# Mutating a minibinder against a Flavobacterium IPExxxVDY family protein

Our target was an IPExxxVDY family protein from Flavobacterium.

Target sequence: MAVFKLQLEEFSTTNFELIAIHTSLEVTKLAFVFNKNLNTKFRFFDVIDKNEKKKSSSFDRYVFDDHERDMTWNLLENKSSVNTVNSDDFLMMQFNQIMYLVPEFKQADFILKIDSENKSIDHKSIVNEIKKIKYVSMTYVLDTKKIKTKSNLIF

Starting binder sequence: GREALVRLLTRMLELLVVPPNEERFLRAAREAAEEFRREDPELFASEELDEIFEAAREEVEGARGGSEEEWREAKRRAAREILNALVELQ

Predicted structure:
Amino acid sequence: MAVFKLQLEEFSTTNFELIAIHTSLEVTKLAFVFNKNLNTKFRFFDVIDKNEKKKSSSFDRYVFDDHERDMTWNLLENKSSVNTVNSDDFLMMQFNQIMYLVPEFKQADFILKIDSENKSIDHKSIVNEIKKIKYVSMTYVLDTKKIKTKSNLIF
Amino acid sequence: GREALVRLLTRMLELLVVPPNEERFLRAAREAAEEFRREDPELFASEELDEIFEAAREEVEGARGGSEEEWREAKRRAAREILNALVELQ
Repeated sequence: MAVFKLQLEEFSTTNFELIAIHTSLEVTKLAFVFNKNLNTKFRFFDVIDKNEKKKSSSFDRYVFDDHERDMTWNLLENKSSVNTVNSDDFLMMQFNQIMYLVPEFKQADFILKIDSENKSIDHKSIVNEIKKIKYVSMTYVLDTKKIKTKSNLIF
Repeated sequence: GREALVRLLTRMLELLVVPPNEERFLRAAREAAEEFRREDPELFASEELDEIFEAAREEVEGARGGSEEEWREAKRRAAREILNALVELQ
């Protein structure tokens, strides 16, 4: 009972949007292009490590603390090449496998997570700004209810 | 002074995304650094600037003669450092 109520309270106080980004740009260049074209200040912050059985991968995380709009932006790799944990695993070494940070949205190259404590997020305006970037082939808001394991997006 | 450093770091970042030539990148970075040093020689005495240059140079030079994958990873690490330095300078 108390755990269920606490989880519901976190939902009601947590406000974020997820935006898919399709591009051939490398993630550091995408962050640079965002900073130049959107007047953001993304900087490399850390990597998100994901380990599954005999394979692992790391996903870059770039953070922009948007004090003007009271939001935090996280630009995340969604696809990353697999590092085999055991080099003797011939099958794993033979395939150039890709791990996904959010498997429910495998089509997205990058995910932009925008968090706000007290305000609605004008995701339509943000998507419209990202669409103007020449190197971005596709961008749209993701349905966060489709994510089964939300721990992948907690930093 | 600071404007010249921003120009140098921006040029270095742009060159990091241009495959495949490690030597061309290192030459362009050295030439830009020499130009910057002539414009603002006191800036080389700054420990902060020395740390930025050294980190980026070491990542790329450490991959000299290495595999394509090692070079790609070194460029990625250097790009992270340069991006962050640009944010702090602006």

Nobody measured binding here; every structure and every outcome was a computational prediction.

## Round 1: I82V

We began with I82V in the binder's helix 4, where the isoleucine had no lasting contact with the target. In this variant, predicted recognition of the target improved over the starting design.

The smaller valine made no lasting contact either, so the interface offered no explanation. I82V was kept, and this variant became the reference, the best design so far and the basis for further mutation.

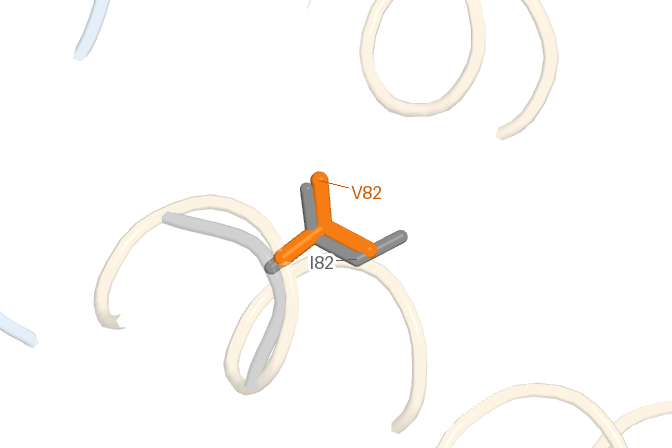
The binder's I82V site, with the old side chain gray and the new one orange; target residues, otherwise blue, are too distant to appear. Only one of the repeated predictions is pictured each time, with dashes for its possible hydrogen bonds; the description keeps to bonds found in a majority of the models.

## Round 2: E14N, R24A and E54R

Next came E14N in helix 1, R24A in helix 2 and E54R in helix 3, replacing residues with no stable target partner. Modeling suggested that the binder gained affinity, and all three were carried forward.

N14 now hydrogen-bonded to target K29, and binder L83 added packing against target A31. An asparagine amide can accept a hydrogen bond from lysine, which may have helped, but no mutation was tested alone.

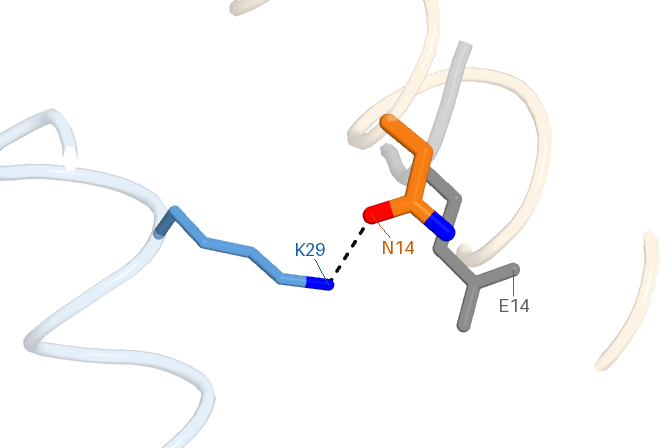
Binder mutation E14N beside target K29.

## Round 3: T10M and V87Q

T10M changed a helix 1 threonine resting on target F32, and V87Q a helix 4 valine lying against target K41 and R43. The predicted outcome for engagement was a large loss, so the reference stood.

The binder shifted, and M10 lost touch with F32. Q87 kept the valine's partners and added a hydrogen bond to target N35. Either mutation could have been responsible, but notice that an extra hydrogen bond did not guarantee a better design.

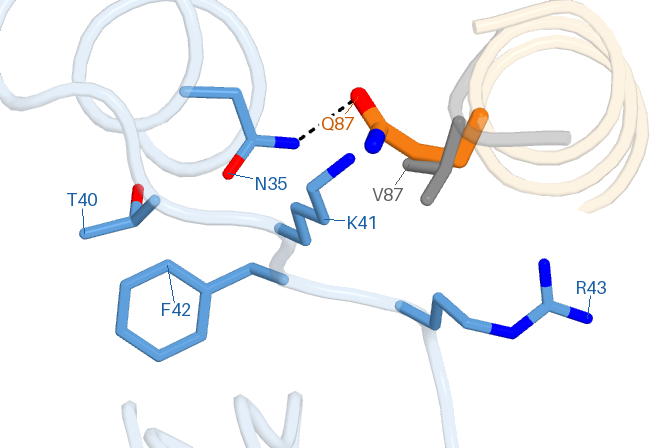
Binder mutation V87Q with target N35, T40, K41, F42 and R43.

## Round 4: T10S and R80Y

T10S altered the same neighbor of target F32, while R80Y replaced a helix 4 arginine that lay against target F44 and formed a salt bridge with target D60. Carrying both, the binder was predicted to bind far worse, and they were dropped.

No reliable placement emerged, so there were no new contacts to read. Tyrosine lacks the charge to pair with D60, and serine lacks threonine's methyl group; either might have mattered.

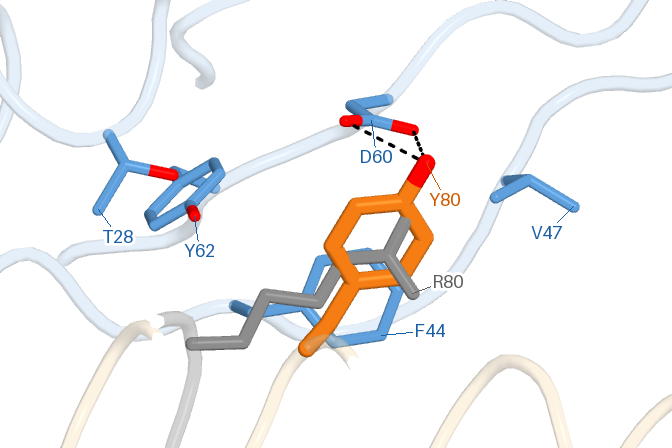
Binder mutation R80Y with target T28, F44, V47, D60 and Y62.

## Round 5: V17I, R76A and E88K

This round combined V17I, R76A and E88K. In helix 1, V17 sat against target E26 and K29; in helix 4, R76 formed salt bridges with target D60 and E77, and E88 with target R43. The combination severely impaired predicted binding and was discarded.

The binder's position became uncertain. Removing one charge and reversing another plausibly spoiled the match to the target's charges, though the bulkier isoleucine could also have contributed.

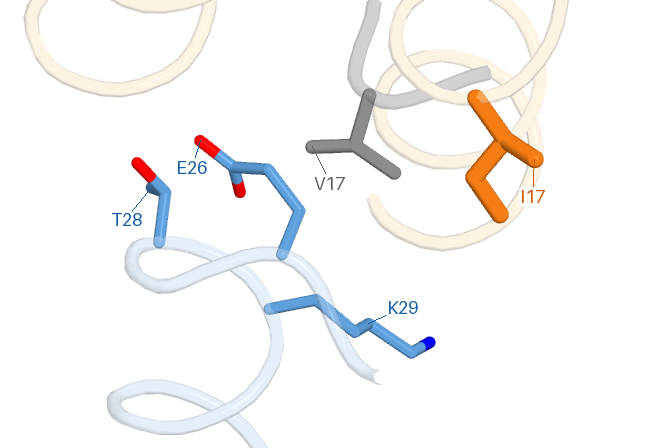
Binder mutation V17I, overlaid on the reference pose, with target E26, T28 and K29.

## Round 6: L5M and F53L

L5M in helix 1 and F53L in helix 3 exchanged hydrophobic residues that had no persistent contact with the target. Predicted affinity came out improved, and both joined the reference.

Neither new side chain engaged the target. The binder's own packing may have changed, but the contacts did not reveal the cause.

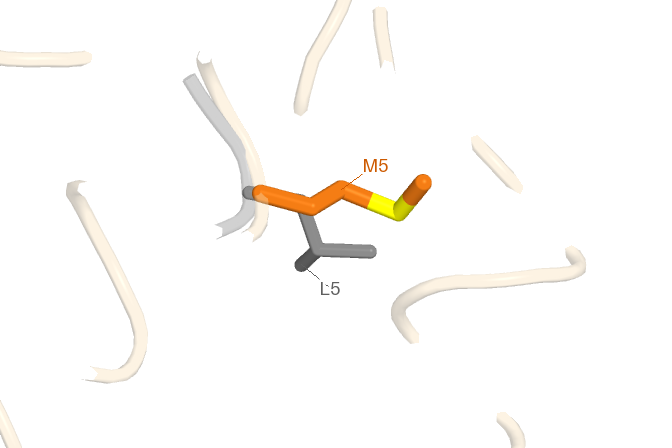
Binder mutation L5M, with no target residue near enough to draw.

## Round 7: L26R

L26R put an arginine in helix 2, in place of a leucine with no regular target partner. In this variant, modeled recognition was much poorer than in the reference, which we kept.

R26 found no partner either, while binder V87 lost its packing against target K41. Perhaps a charge in place of a hydrophobic side chain disturbed the helical bundle and, indirectly, the interface.

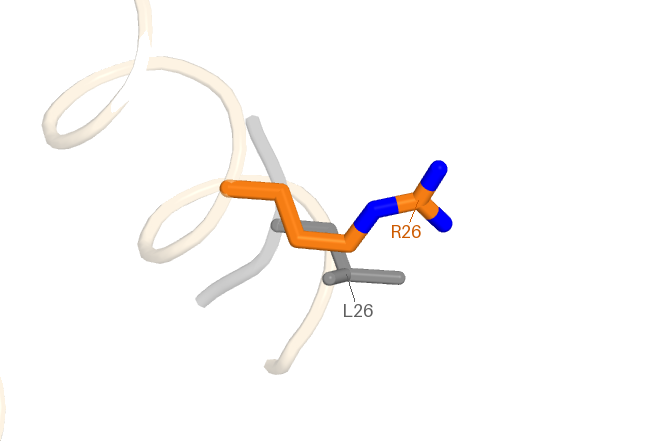
Binder mutation L26R, with no target residue within drawing range.

## Round 8: G62K

G62K gave a side chain to a helix 3 glycine that did not engage the target. Modeling suggested that the binder roughly retained its affinity, and the reference stayed.

The lysine also remained out of contact, which probably explained the tolerance.

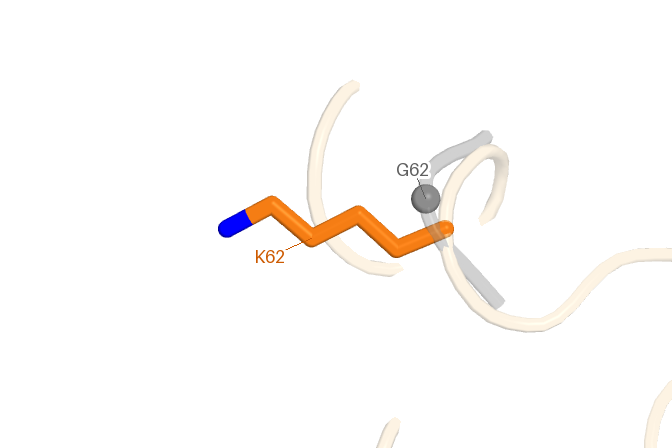
Binder mutation G62K, with the target too distant to show.

## Round 9: E51R and Q90S

E51R reversed a helix 3 charge with no steady target partner, and Q90S shortened the binder's last residue, which only grazed target K41. The computed outcome for engagement was essentially no change, and neither was kept.

R51 stayed off the target and S90 still just brushed K41, so apparently little was at stake.

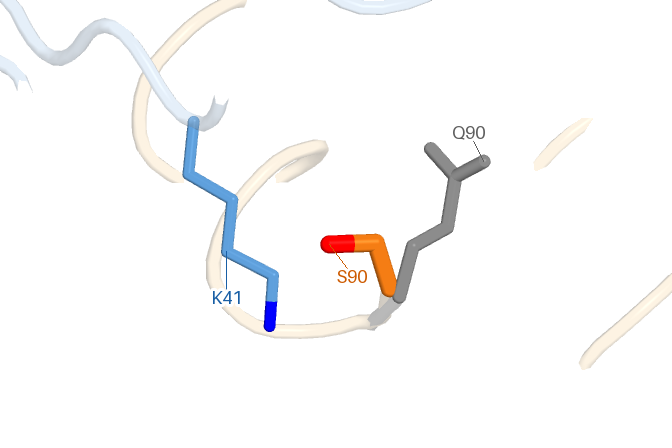
Binder mutation Q90S near target K41.

## Round 10: R76A

R76A now came alone, removing the helix 4 arginine that paired with target D60 and E77. Carrying it, the binder was expected to bind worse than the reference, and it was set aside.

Both salt bridges vanished, A76 scarcely reached target T28, and binder L83 lost contact with target A31. This acidic patch seemed to favor a long, positive side chain. The loss was smaller than in round 5, suggesting that the other mutations there had added a cost.

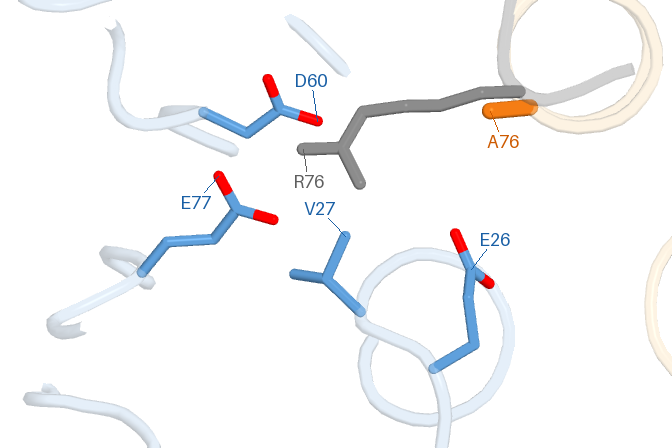
Binder mutation R76A with target E26, V27, D60 and E77.

## Round 11: R80Y, L83F and V87K

R80Y, L83F and V87K all fell in helix 4. R80 had engaged target F44 and D60, L83 had nestled among target T28, A31, F32 and Y62, and V87 had leaned on target K41 and R43. Predicted affinity was badly compromised, and the reference held.

The model could not place the binder with confidence. A lost salt bridge, crowding by phenylalanine and repulsion between positive side chains were all possible causes that we could not separate.

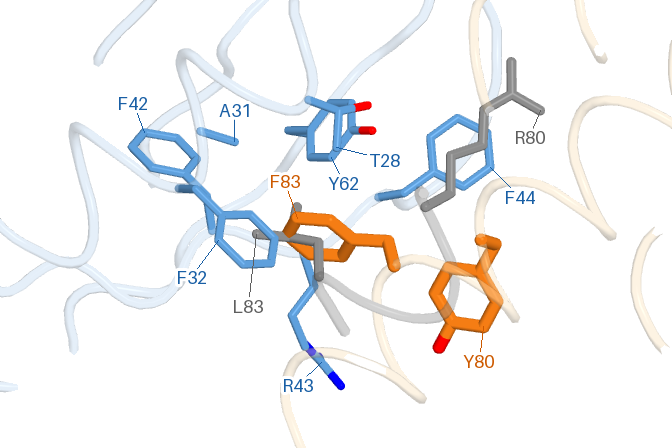
Binder mutations L83F and R80Y with target T28, A31, F32, F42, R43, F44 and Y62.

## Round 12: E39R

E39R reversed the charge of a helix 2 glutamate with no lasting target contact. In this variant, predicted recognition about equaled that of the reference, so it was not adopted.

The arginine formed no stable contact either; presumably its charge lay too far from the interface to matter.

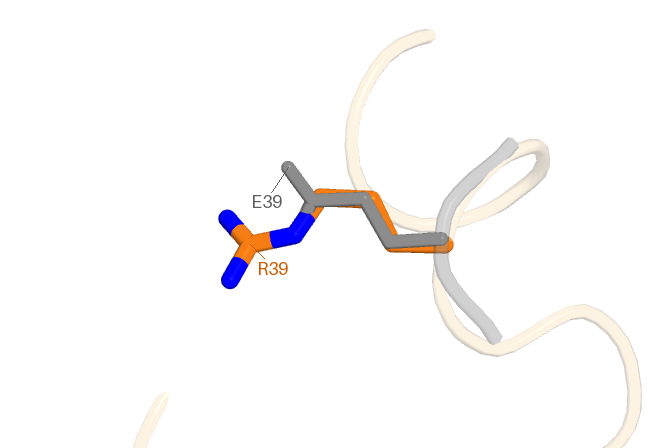
Binder mutation E39R, with no target residue close enough to appear.

## Round 13: V87E

V87E placed an acid where the helix 4 valine had rested against target K41 and R43. Modeling suggested that the binder lost much of its affinity, and the mutation was rejected.

You might have expected a salt bridge, but none appeared. The binder shifted, and E87 hydrogen-bonded to target N35 and stayed against R43 while losing K41. Binder L83 also left target A31. As in round 3, a longer polar residue came with a displaced binder, suggesting that this spot preferred compact, nonpolar packing.

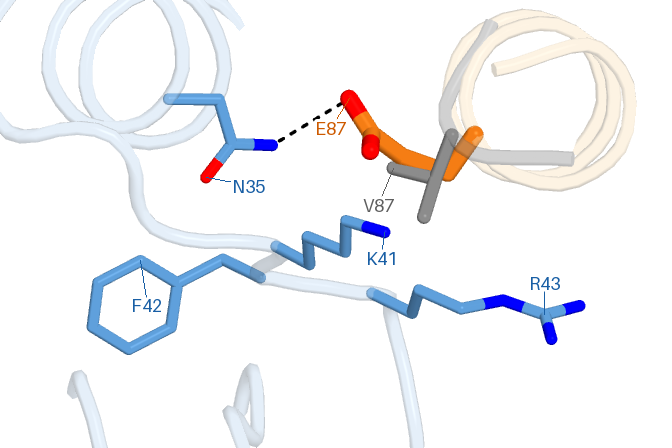
Binder mutation V87E with target N35, K41, F42 and R43.

## Round 14: L83Y, N84I and E88Q

Helix 4 then received L83Y, N84I and E88Q. L83 had sat among target T28, A31, F32 and Y62. N84 had packed against target R43 and F44, hydrogen-bonding to the latter's backbone, and E88 had paired with target R43. Together, the mutations greatly impaired modeled binding, and none was kept.

No trustworthy pose was found. Isoleucine's side chain cannot hydrogen-bond, glutamine has no charge and tyrosine needs more room, so any of them might have contributed.

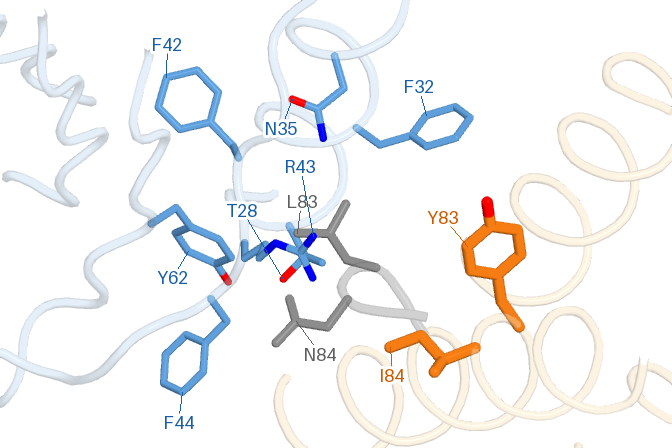
Binder mutations L83Y and N84I, overlaid on the reference pose, with target T28, F32, N35, F42, R43, F44 and Y62.

## Round 15: L83Y and E88Y

L83Y and E88Y put tyrosines in place of that same packed leucine and the glutamate paired with target R43. The predicted outcome for engagement was a heavy loss, leaving the reference in place.

Y83 touched target A31, F32, F42, R43 and Y62, and hydrogen-bonded to target N35 and the F42 backbone. However, Y88 had no stable partner, binder T10 and L13 came off target F32, and binder V17 left target E26. The larger ring at 83 may have pried helix 1 away, though the missing salt bridge could also explain the result.

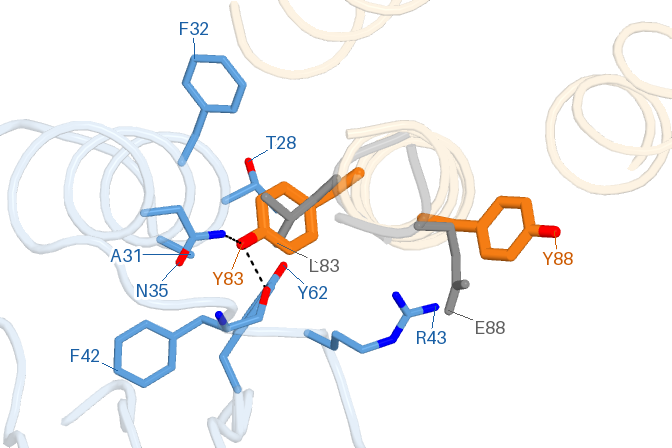
Binder mutations L83Y and E88Y with target T28, A31, F32, N35, F42, R43 and Y62.

## Round 16: E88G

E88G, on its own, removed the helix 4 side chain that bridged to target R43. Carrying it, the binder was predicted to bind far worse than the reference, which again stood.

G88 made no lasting contact, binder V17 lost target E26, and binder L83 lost target A31. The salt bridge probably mattered, since every variant lacking E88 fared poorly, although glycine may also have loosened the helix.

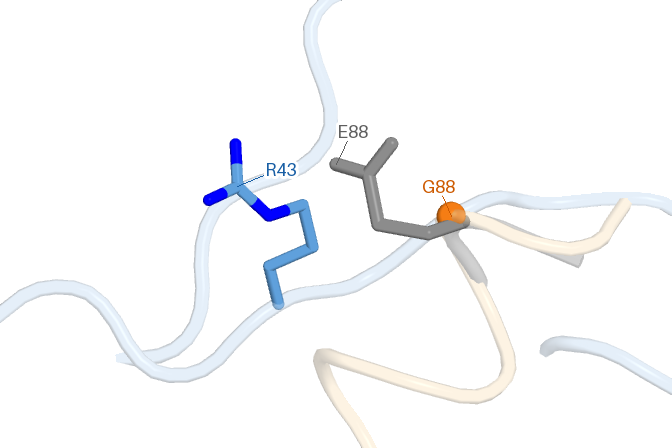
Binder mutation E88G beside target R43.

## Round 17: N84E

N84E replaced the helix 4 asparagine that lay against target R43 and F44 and hydrogen-bonded to the F44 backbone. Computed affinity was severely compromised, and the mutation was not retained.

The binder had no dependable pose. Unlike asparagine, a charged glutamate side chain cannot donate a hydrogen bond, and it is longer, so it probably could not preserve that backbone contact.

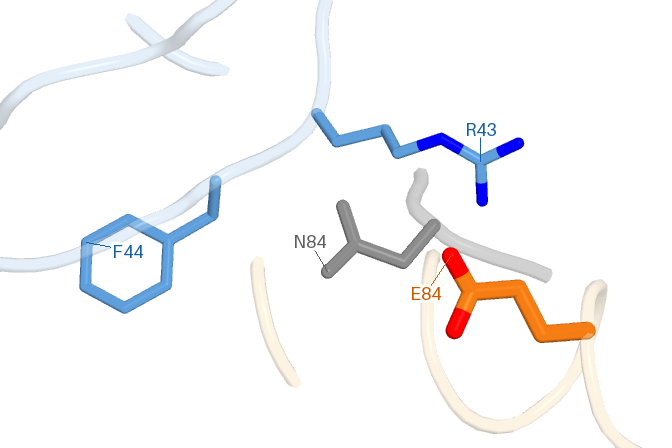
Binder mutation N84E, overlaid on the reference pose, with target R43 and F44.

## The final design and the target's preferences

The best design was the reference from round 6, carrying L5M, E14N, R24A, F53L, E54R and I82V. Its predicted binding was far better than that of the start, and its interface was modeled with confidence.

Final binder sequence: GREAMVRLLTRMLNLLVVPPNEEAFLRAAREAAEEFRREDPELFASEELDEILRAAREEVEGARGGSEEEWREAKRRAAREVLNALVELQ

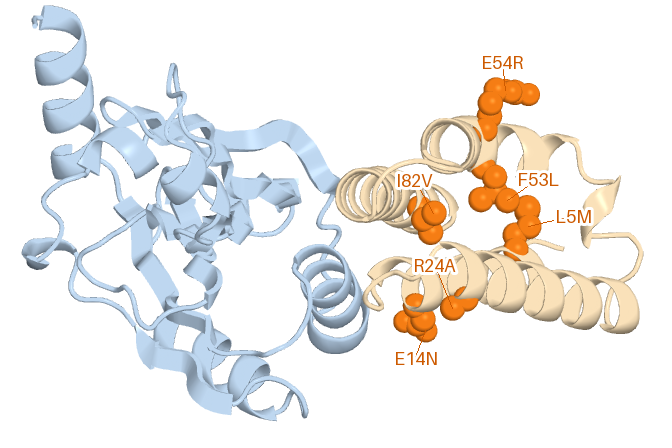
The whole final complex, with the target pale blue, the binder pale orange and side chains that differ from the start as orange spheres.

So what did this target want? The predictions favored a nonpolar center, with binder T10, L13, L83 and L86 around target F32, and binder A79 against target T28. Leucine at 83 also reached target T28, A31 and Y62. Compact valines flanked this center, binder V17 against target E26 and K29, and binder V87 against target K41 and R43.

Around it, they favored matched polar partners: binder R76 for target D60 and E77, binder R80 for target D60 and F44, and binder E88 for target R43. Short amides supplied hydrogen bonds, binder N84 to the target's F44 backbone and binder N14 to target K29.

Single mutations argued against stripping the charged side chains at binder positions 76 or 88, placing glutamate at 84 or 87, or putting arginine at 26. Aromatics at 80 or 83 and replacements at 10 also fared poorly, though only ever in combination. Every predicted gain came from positions that initially had no stable target contact, so the predictions favored preserving the binding face of helices 1 and 4 and refining the residues around it.